User: The target is a CENP-V/GFA domain-containing protein from Sordariomycetes, and the binder is a 90-residue minibinder.

Target sequence: MASVKGSCNCGSITVSLATPPSKTVACHCRNCRRAGGPYSINYVVDESEVKVDDAQNTLNEYEDYKTASGNLARRNFCKACGSPIYTIDITMPGKLLIKASLFDDIVEDRMDVFLDRKIQWSG

Starting design: GRRLRRFRRRLSELIKYNKVPASEFKKMAKRFSRLAKETKSPKARKYYEDLTRAFRNLDRYAREGADKHYGLIQNNRVLVFYAIDKLLQQ

Folding the sequences together gives this model.
């Protein structure tokens, strides 16, 4: 897969990945569902491989202390349009969890976490 | 590559069916620790060391109580497959 660029709904934030991602991670926990729909779908990438362009200063952060993992998740989103952008999990240092839904083409190979909390009808 | 690709597939199946024996994490950590020492590729060494650390964490969390550390187990599983996929890309 080639390097790709994604954007939030309003276009004020763009995310560029230097290395093509090889798989998604779908998190089925309750907080990820509230942030992402039936589940939150992410690319886990080294932060050094990510460029976030926030020229209009619409990126904002929510500190989520009540995660199913028991760990702080710093959820970054566009305050202008509400699109989630990326999450920082303190137990995964040096990684960004980039919302795969920001990209037009999403890698089909998928790993699931918290699968026991999956909404039964979701794919 | 071919051995690592088979390992990735087998591990993914075991995790999907919740069949990874607790003793396997310690063995996996030892194997990747040895690979880290033997490789001449600095990029591969980095990922072998990441795998060693993640499997040591998984072994420790399983011994301390899988329910207590459920979220950390999920995160370290993600780190395992991240490192394997990086190794397969080389």
């Amino acid at each position: 897969m080639a390097s790709v660029k994604g954007s939030c709904n309003c276009g004020s934030i763009t995310v560029s990945l230097a290395t093509p991602p090889s798989k998604t991670v779908a998190c089925h926990c309750r907080n990820c569902r509230r942030a992402g729909g039936p589940y939150s779908i992410n690319y886990v990438v080294d932060e050094s491989e990510v460029k976030v362009d926030d020229a209009q200063n619409t990126l904002n952060e929510y500190e989520d202390y009540k995660t199913a993992s028991g760990n702080l998740a710093r959820r970054n989103f566009c305050k202008a349009c509400g699109s989630p952008i990326y999450t920082i999990d303190i137990t995964m240092p040096g990684k960004l969890l980039i919302k795969a839904s920001l990209f037009d083409d999403i890698v089909e190979d998928r790993m699931d976490v918290f699968l026991d909390r999956k909404i039964q009808w979701s794919g | 590559g071919r051995r690592l690709r088979r390992f990735r597939r087998r591990l993914s199946e075991l995790i999907k069916y919740n069949k990874v024996p607790a003793s396997e994490f310690k063995k996996m950590a030892k194997r990747f620790s040895r690979l880290a020492k033997e490789t001449k590729s600095p990029k591969a060494r980095k990922y072998y060391e990441d795998l060693t650390r993640a499997f040591r964490n998984l072994d420790r969390y399983a011994r301390e109580g899988a329910d207590k550390h459920y979220g950390l187990i999920q995160n370290n599983r993600v780190l395992v497959f991240y490192a394997i996929d990086k190794l397969l890309q080389q």

How does this design sit on the target?

Model: The structures here are modeled, so read every effect on binding as a prediction rather than a measurement. The binder docks mainly through helix 4. Its Y70 and Q74 lie against target F114, and its N75 hydrogen-bonds to target D89 and T91. Binder V78, L79, F81 and Y82 cover a hydrophobic patch that includes target V25, V44, M92 and M111. Farther along, binder D85 and K86 form salt bridges with target K23 and E49, respectively.

User: What does the binder change K86L do?

Model: Predicted binding is about the same, so the starting design stays. Leucine gives up the salt bridge to target E49 and finds no steady partner, while binder D85 gains a hydrogen bond to target S22. That bridge appears dispensable.

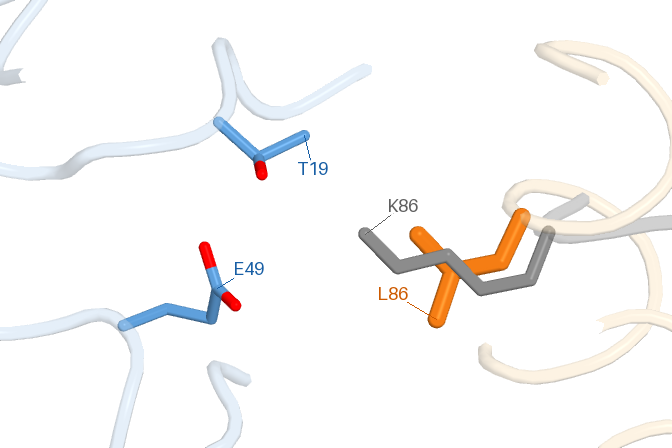
K86L is shown with the old side chain in gray, the new one in orange, and target T19 and E49 in blue. These views use one predicted model apiece and draw its polar contacts as dashes; only those that persist from model to model count as bonds in the text.

User: What about L79A with D85A?

Model: This mutant is a poorer predicted binder and has no reliable placement. Alanines remove the side chains that lay against target M92 and K95 and paired with target K23. Either loss could be responsible.

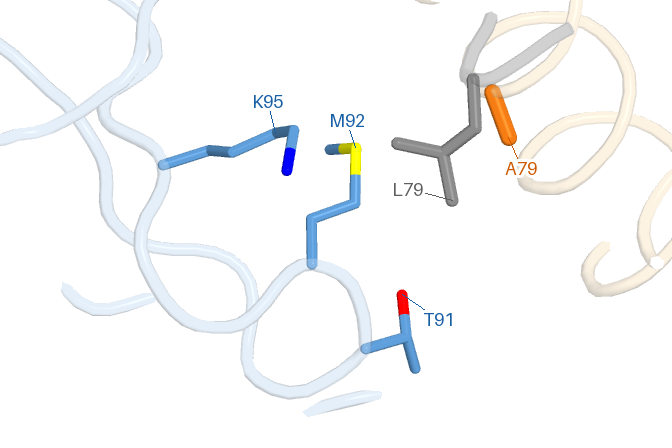
L79A is shown with target T91, M92 and K95.

User: How does N75H fare?

Model: It is predicted to impair binding, and the docking becomes uncertain. Asparagine hydrogen-bonds to target D89 and T91 while touching M92. The bulkier histidine ring may be unable to match that geometry.

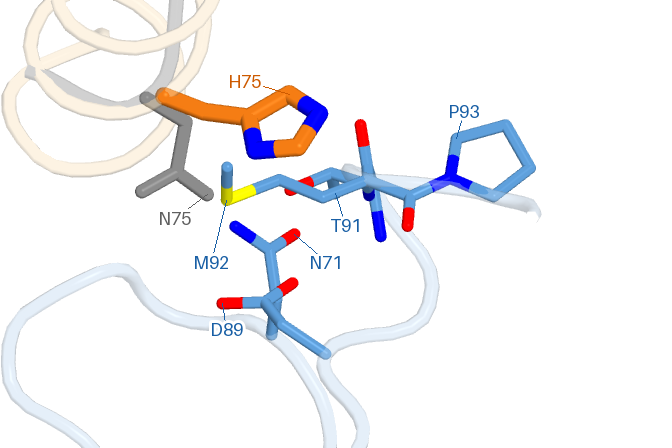
N75H is laid onto the earlier pose beside target D89, T91 and M92.

User: And L72F together with N75R?

Model: The pair is computed to be unfavorable, with no dependable pose. Both original residues contact target T91, so larger side chains might crowd that loop, though their effects cannot be separated.

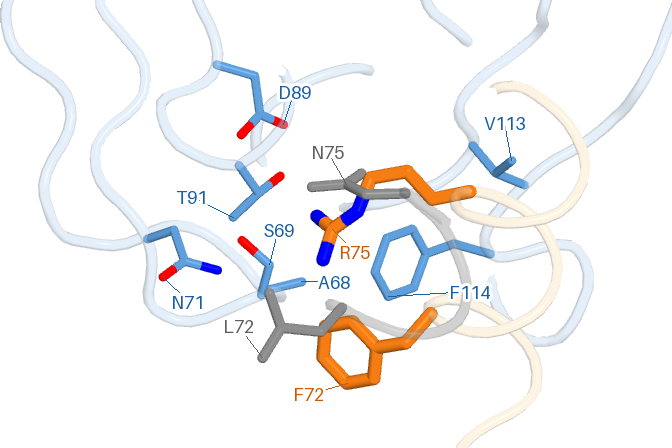
N75R and L72F appear with target N71, D89, T91 and F114.

User: What happens with G71P, N75E, F81N and D85E?

Model: This mutant is expected to be a weaker binder, and its position is unresolved. Proline could distort helix 4, binder E75 would face the like-charged target D89, and binder N81 lacks the ring that covered target M111. D85E keeps the charge that pairs with target K23. No single cause stands out.

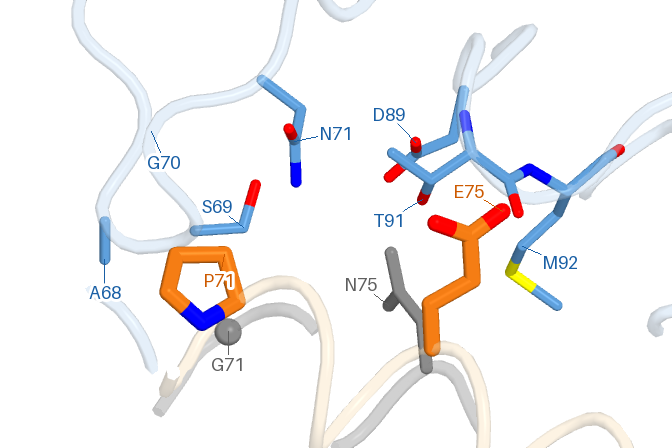
N75E and G71P are overlaid on the earlier pose near target S69, D89 and T91.

User: How about G71N, V78E, Y82K and D85V?

Model: Together they are expected to reduce affinity, and no clear binding mode emerges. Charges replace binder V78 and Y82, which cover the patch around target V44, while valine cannot keep the salt bridge to target K23. Burying charge on a hydrophobic surface is a plausible cost.

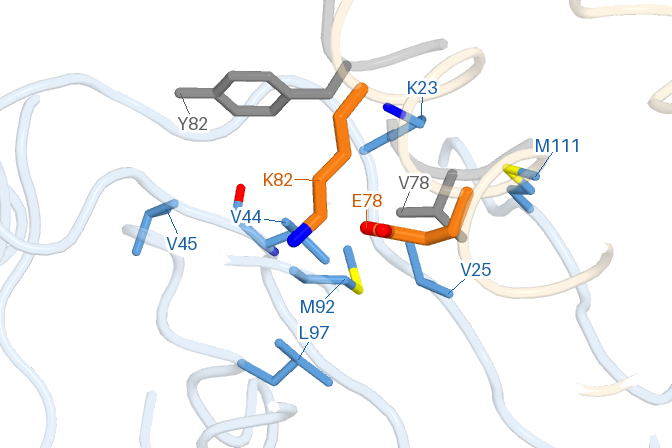
Y82K and V78E are laid onto the earlier pose with target V25, V44, M92 and M111.

User: What does E13R do?

Model: It is predicted to improve binding greatly, and this mutant becomes the best design so far. Neither side chain at this helix 1 position contacts the target steadily. Elsewhere, binder K16 gains a salt bridge to target D109, binder K16 and R77 settle against target M111, and binder R8 no longer sits near the like-charged target K23. Binder L72 loses its packing with target T91, and binder N75 its hydrogen bond to target D89. The effect looks indirect: reversing the charge may free K16 to reach the target.

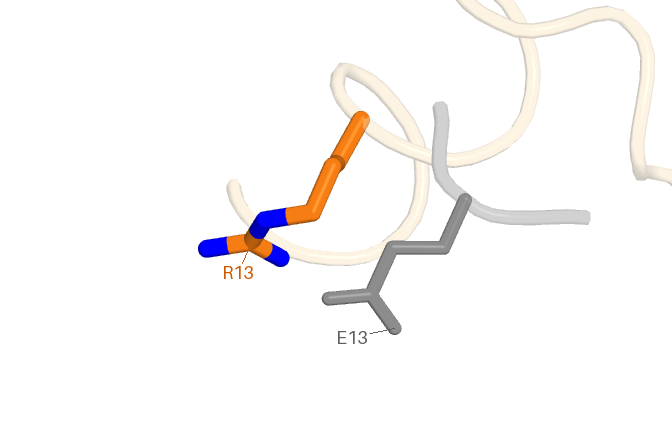
E13R is shown with the old binder laid onto the new pose and no target residue close enough to draw.

User: With E13R carried forward, what do K46A, Y70M, V78W and F81I do?

Model: They make a far poorer predicted binder that cannot be placed with confidence. Methionine forfeits binder Y70's hydrogen bond to target D116, tryptophan may overfill the space by target V25 and M92, and isoleucine replaces the ring against target K23 and M111. Any relief from removing binder K46, near the like-charged target K95, apparently falls short.

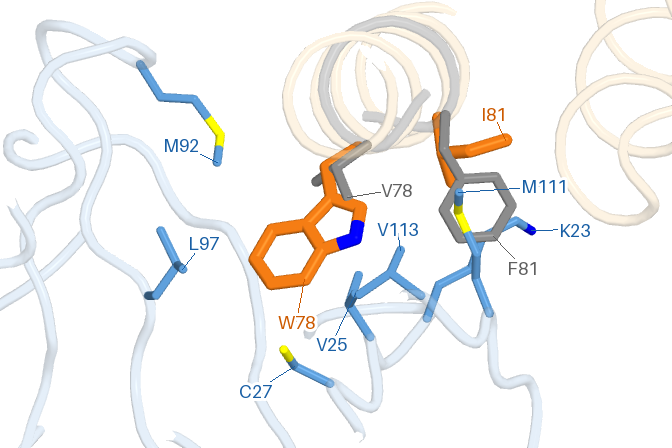
V78W and F81I are shown among target K23, V25, M92 and M111.

User: What about F81Q with Y82F?

Model: This pair is computed to be strongly unfavorable, and its docking is uncertain. Glutamine removes the aromatic surface that met target K23 and M111, while phenylalanine lacks the hydroxyl that bonded to target D46. This mutant alone cannot tell us which matters.

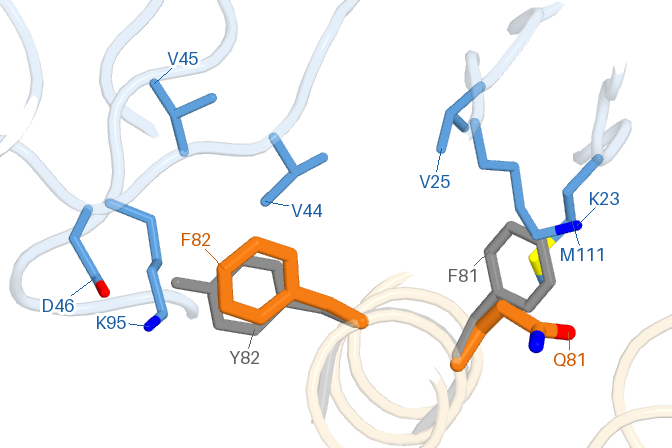
Y82F and F81Q appear with target K23, V44, D46 and M111.

User: And R56K, L72D, F81W and Y82F?

Model: Expected affinity is essentially unchanged, so none is kept. Binder W81 retains target K23 and M111 and extends to V25, D109 and R110. Binder D72 hydrogen-bonds to target N71, binder F82 keeps its packing without the bond to target D46, and binder position 56 still has no steady partner. Y82F is tolerated here, which points to F81Q as the likelier problem in the previous mutant.

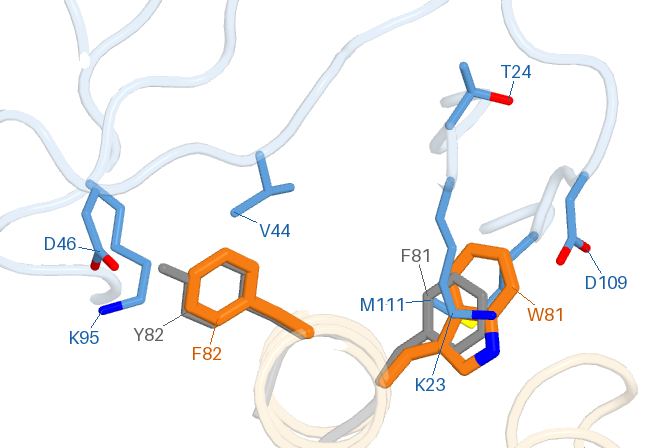
F81W and Y82F are shown with target K23, V44, D46, D109 and M111.

User: How does K46E fare?

Model: It is expected to reduce affinity sharply, leaving no trustworthy pose. This helix 3 lysine sits near target K95, so a negative charge might seem helpful. However, target D46 is also nearby and may repel the glutamate.

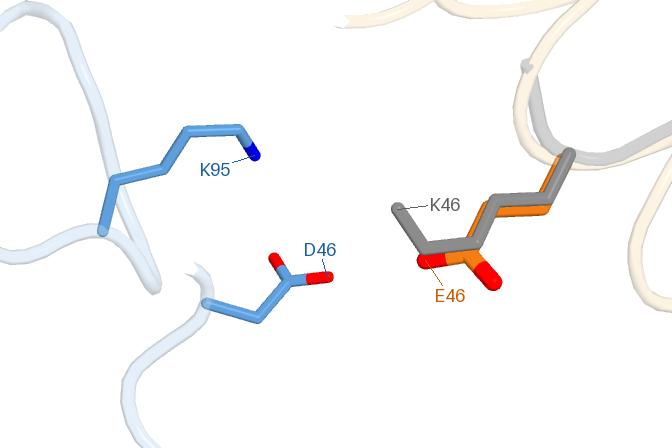
K46E is overlaid on the earlier pose beside target D46 and K95.

User: What does A44K do?

Model: It is computed to be roughly neutral and is not kept. Neither alanine nor lysine at this helix 3 position makes a lasting contact with the target.

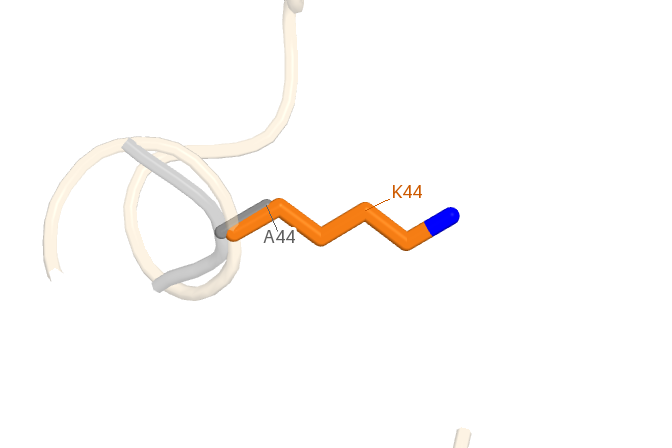
A44K is shown with no target residue near enough to draw.

User: What about Q74L with Y82R?

Model: The mutant is expected to be a much weaker binder, with no settled placement. Leucine cannot reproduce binder Q74's hydrogen bond to the backbone of target F114. Arginine replaces the ring lying on target V44 and could bring positive charge close to target K95. Either might contribute.

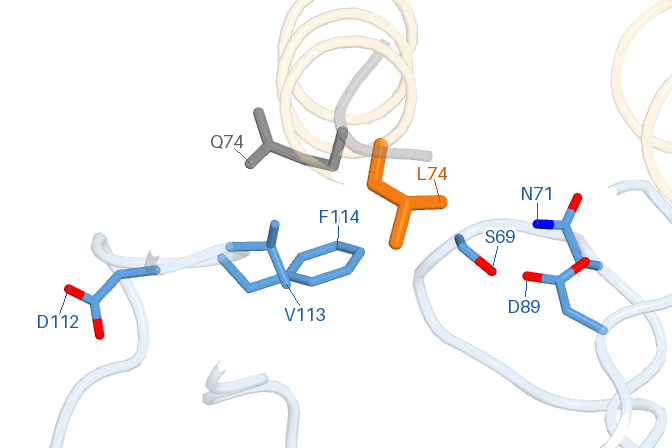
Q74L appears with target D112, V113 and F114.

User: And D50E with Y82F?

Model: These changes are expected to enhance affinity, and both join E13R in the best design so far. On helix 3, binder D50 has no steady partner, but the longer glutamate reaches a salt bridge with target K95, despite nearing target D46. Binder F82 gives up the hydrogen bond to target D46 and rests against V44, V45, D46 and K95. Target D46 now takes a salt bridge from binder K46 and a hydrogen bond from binder Y47. Recruiting helix 3 may explain the gain, though neither change is tested alone.

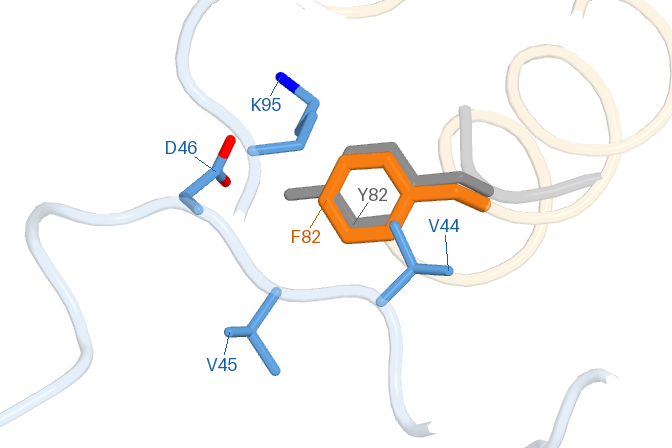
Y82F is shown with target V44, V45, D46 and K95.

User: What happens with K16Y, Q74L, L79Q and F82H?

Model: They are predicted to impair binding severely, and the pose is unreliable. The first two remove the groups that bond to target D109 and the F114 backbone. The others put more polar side chains where the binder covered target M92 and V44. Q74L again accompanies a large loss, but is not isolated.

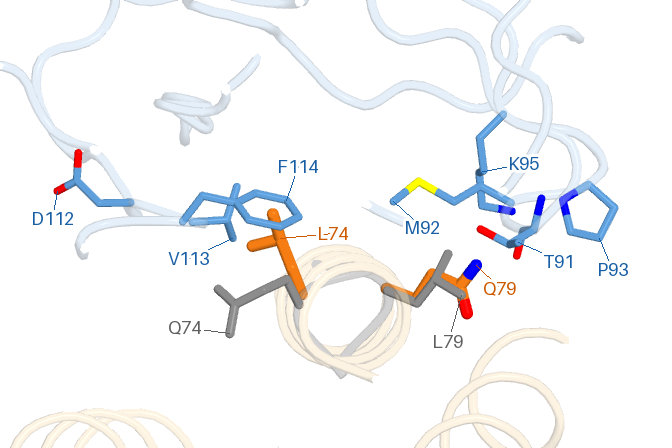
Q74L and L79Q are laid onto the earlier pose near target M92, K95, V113 and F114.

User: How about R8L, A44K, A66P and Q74E?

Model: This is a better predicted binder and becomes the best design so far, with all four carried forward. Only binder position 74 steadily touches the target, and glutamate keeps glutamine's packing against target V113 and F114 and its backbone hydrogen bond. Binder L72 and L79 regain target T91 and K95, respectively. Binder F82 trades target D46 and K95 for P21, and binder R77 loses a hydrogen bond to the backbone of target D112. These shifts do not clearly explain the gain.

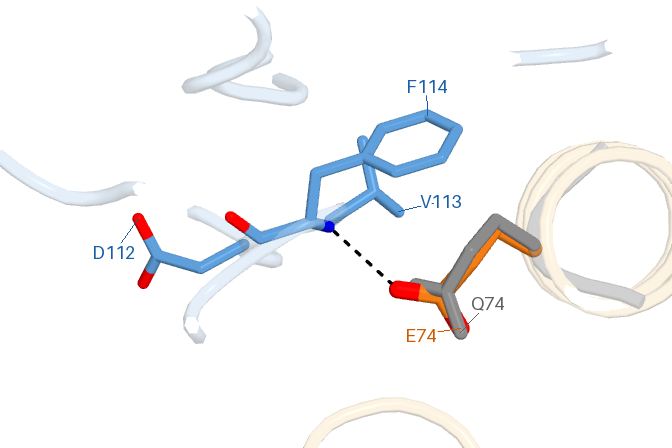
Q74E is shown beside target D112, V113 and F114.

User: What does N75I do?

Model: The change is computed to be unfavorable. In the best design so far, asparagine hydrogen-bonds to target D89 and T91 and touches M92, whereas isoleucine keeps only the M92 contact. Packing also shifts around binder L79 and F82, but the lost hydrogen bonds are the likeliest cause.

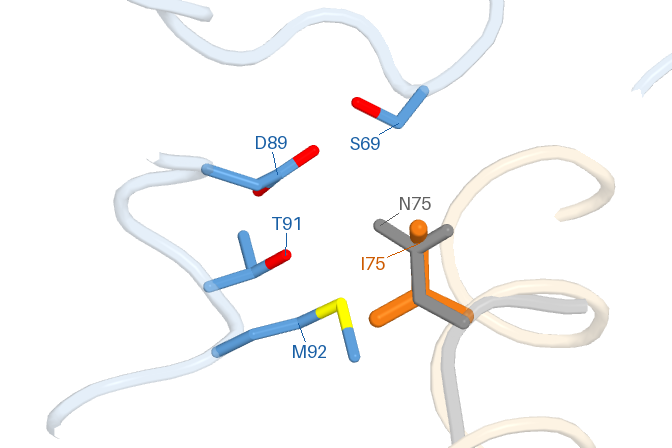
N75I appears with target S69, D89, T91 and M92.

User: And Y70I, E74D, R77A and D85N?

Model: A much weaker binder is expected. Binder I70 only grazes target F114 and loses the hydrogen bond to D116, while the shorter binder D74 no longer bonds to the F114 backbone. Binder A77 scarcely reaches target M111. Binder N85 still touches target K23 but lets go of S22, which bonds to binder Q89 instead. The cost may be spread along helix 4.

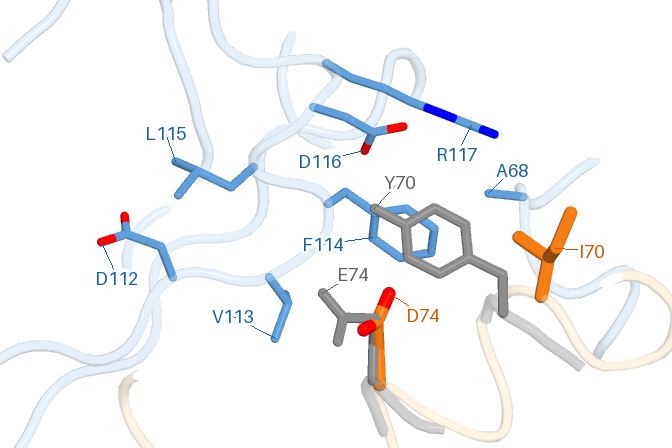
Y70I and E74D are shown with target V113, F114, D116 and R117.

User: What about G71W, N75T, L79M and K86N?

Model: This set is predicted to impair binding and is not kept. Where glycine hardly meets the target, tryptophan lies against target C29, A68, S69, F114 and R117. Binder M79 preserves leucine's contacts, but binder T75 keeps only the bond to target T91, and binder N86 loses target T19 and E49. Given the single changes at binder positions 75 and 86, N75T is a likelier culprit than K86N.

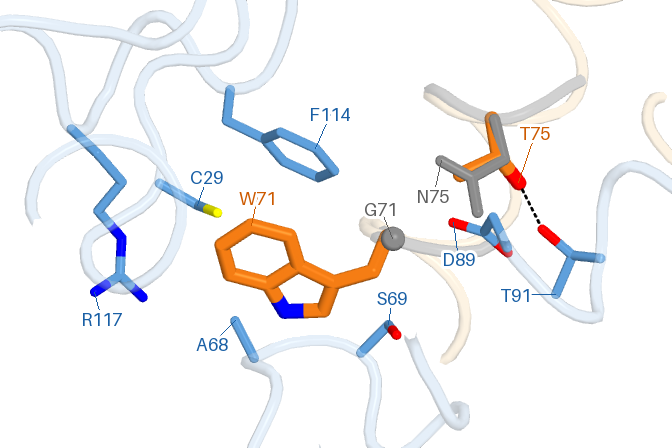
G71W and N75T appear with target S69, D89, T91, F114 and R117.

User: Which design is best overall?

Model: It is the one carrying R8L, E13R, A44K, D50E, A66P, Q74E and Y82F. It is a far better predicted binder than the start, and its interface is modeled with confidence.

Final design: GRRLRRFLRRLSRLIKYNKVPASEFKKMAKRFSRLAKETKSPKKRKYYEELTRAFRNLDRYAREGPDKHYGLIENNRVLVFFAIDKLLQQ

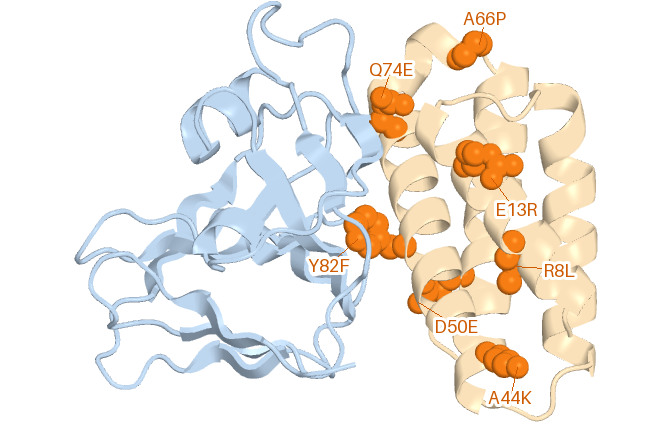
The whole final complex is shown with the target in pale blue, the binder in pale orange, and side chains that differ from the start as orange spheres.

User: What does this target want from a binder?

Model: The predictions favor a helix 4 with a hydrophobic center and well-fitted polar anchors. In the center, binder V78 and L79 cover target M92, an aromatic residue at binder position 81 meets target K23 and M111, and phenylalanine or tyrosine at 82 covers target V44. The best-supported anchor is binder N75, bonded to target D89 and T91, since every mutant replacing it is a poorer predicted binder. Binder Y70 suits target F114 and D116, glutamine or glutamate at 74 reaches the target F114 backbone, and binder D85 meets target S22 and K23. Except for N75, these preferences rest on combined changes.

Beyond that helix, the predictions favor complementary charges: binder K16 by target D109, apparently helped by arginine at 13, and binder K46 and E50 opposite target D46 and K95. They argue against acid at binder position 46, polar or charged residues in the hydrophobic center, great bulk at 78, and side chains at 74 that cannot make the backbone bond. Added contact alone does not ensure better predicted binding.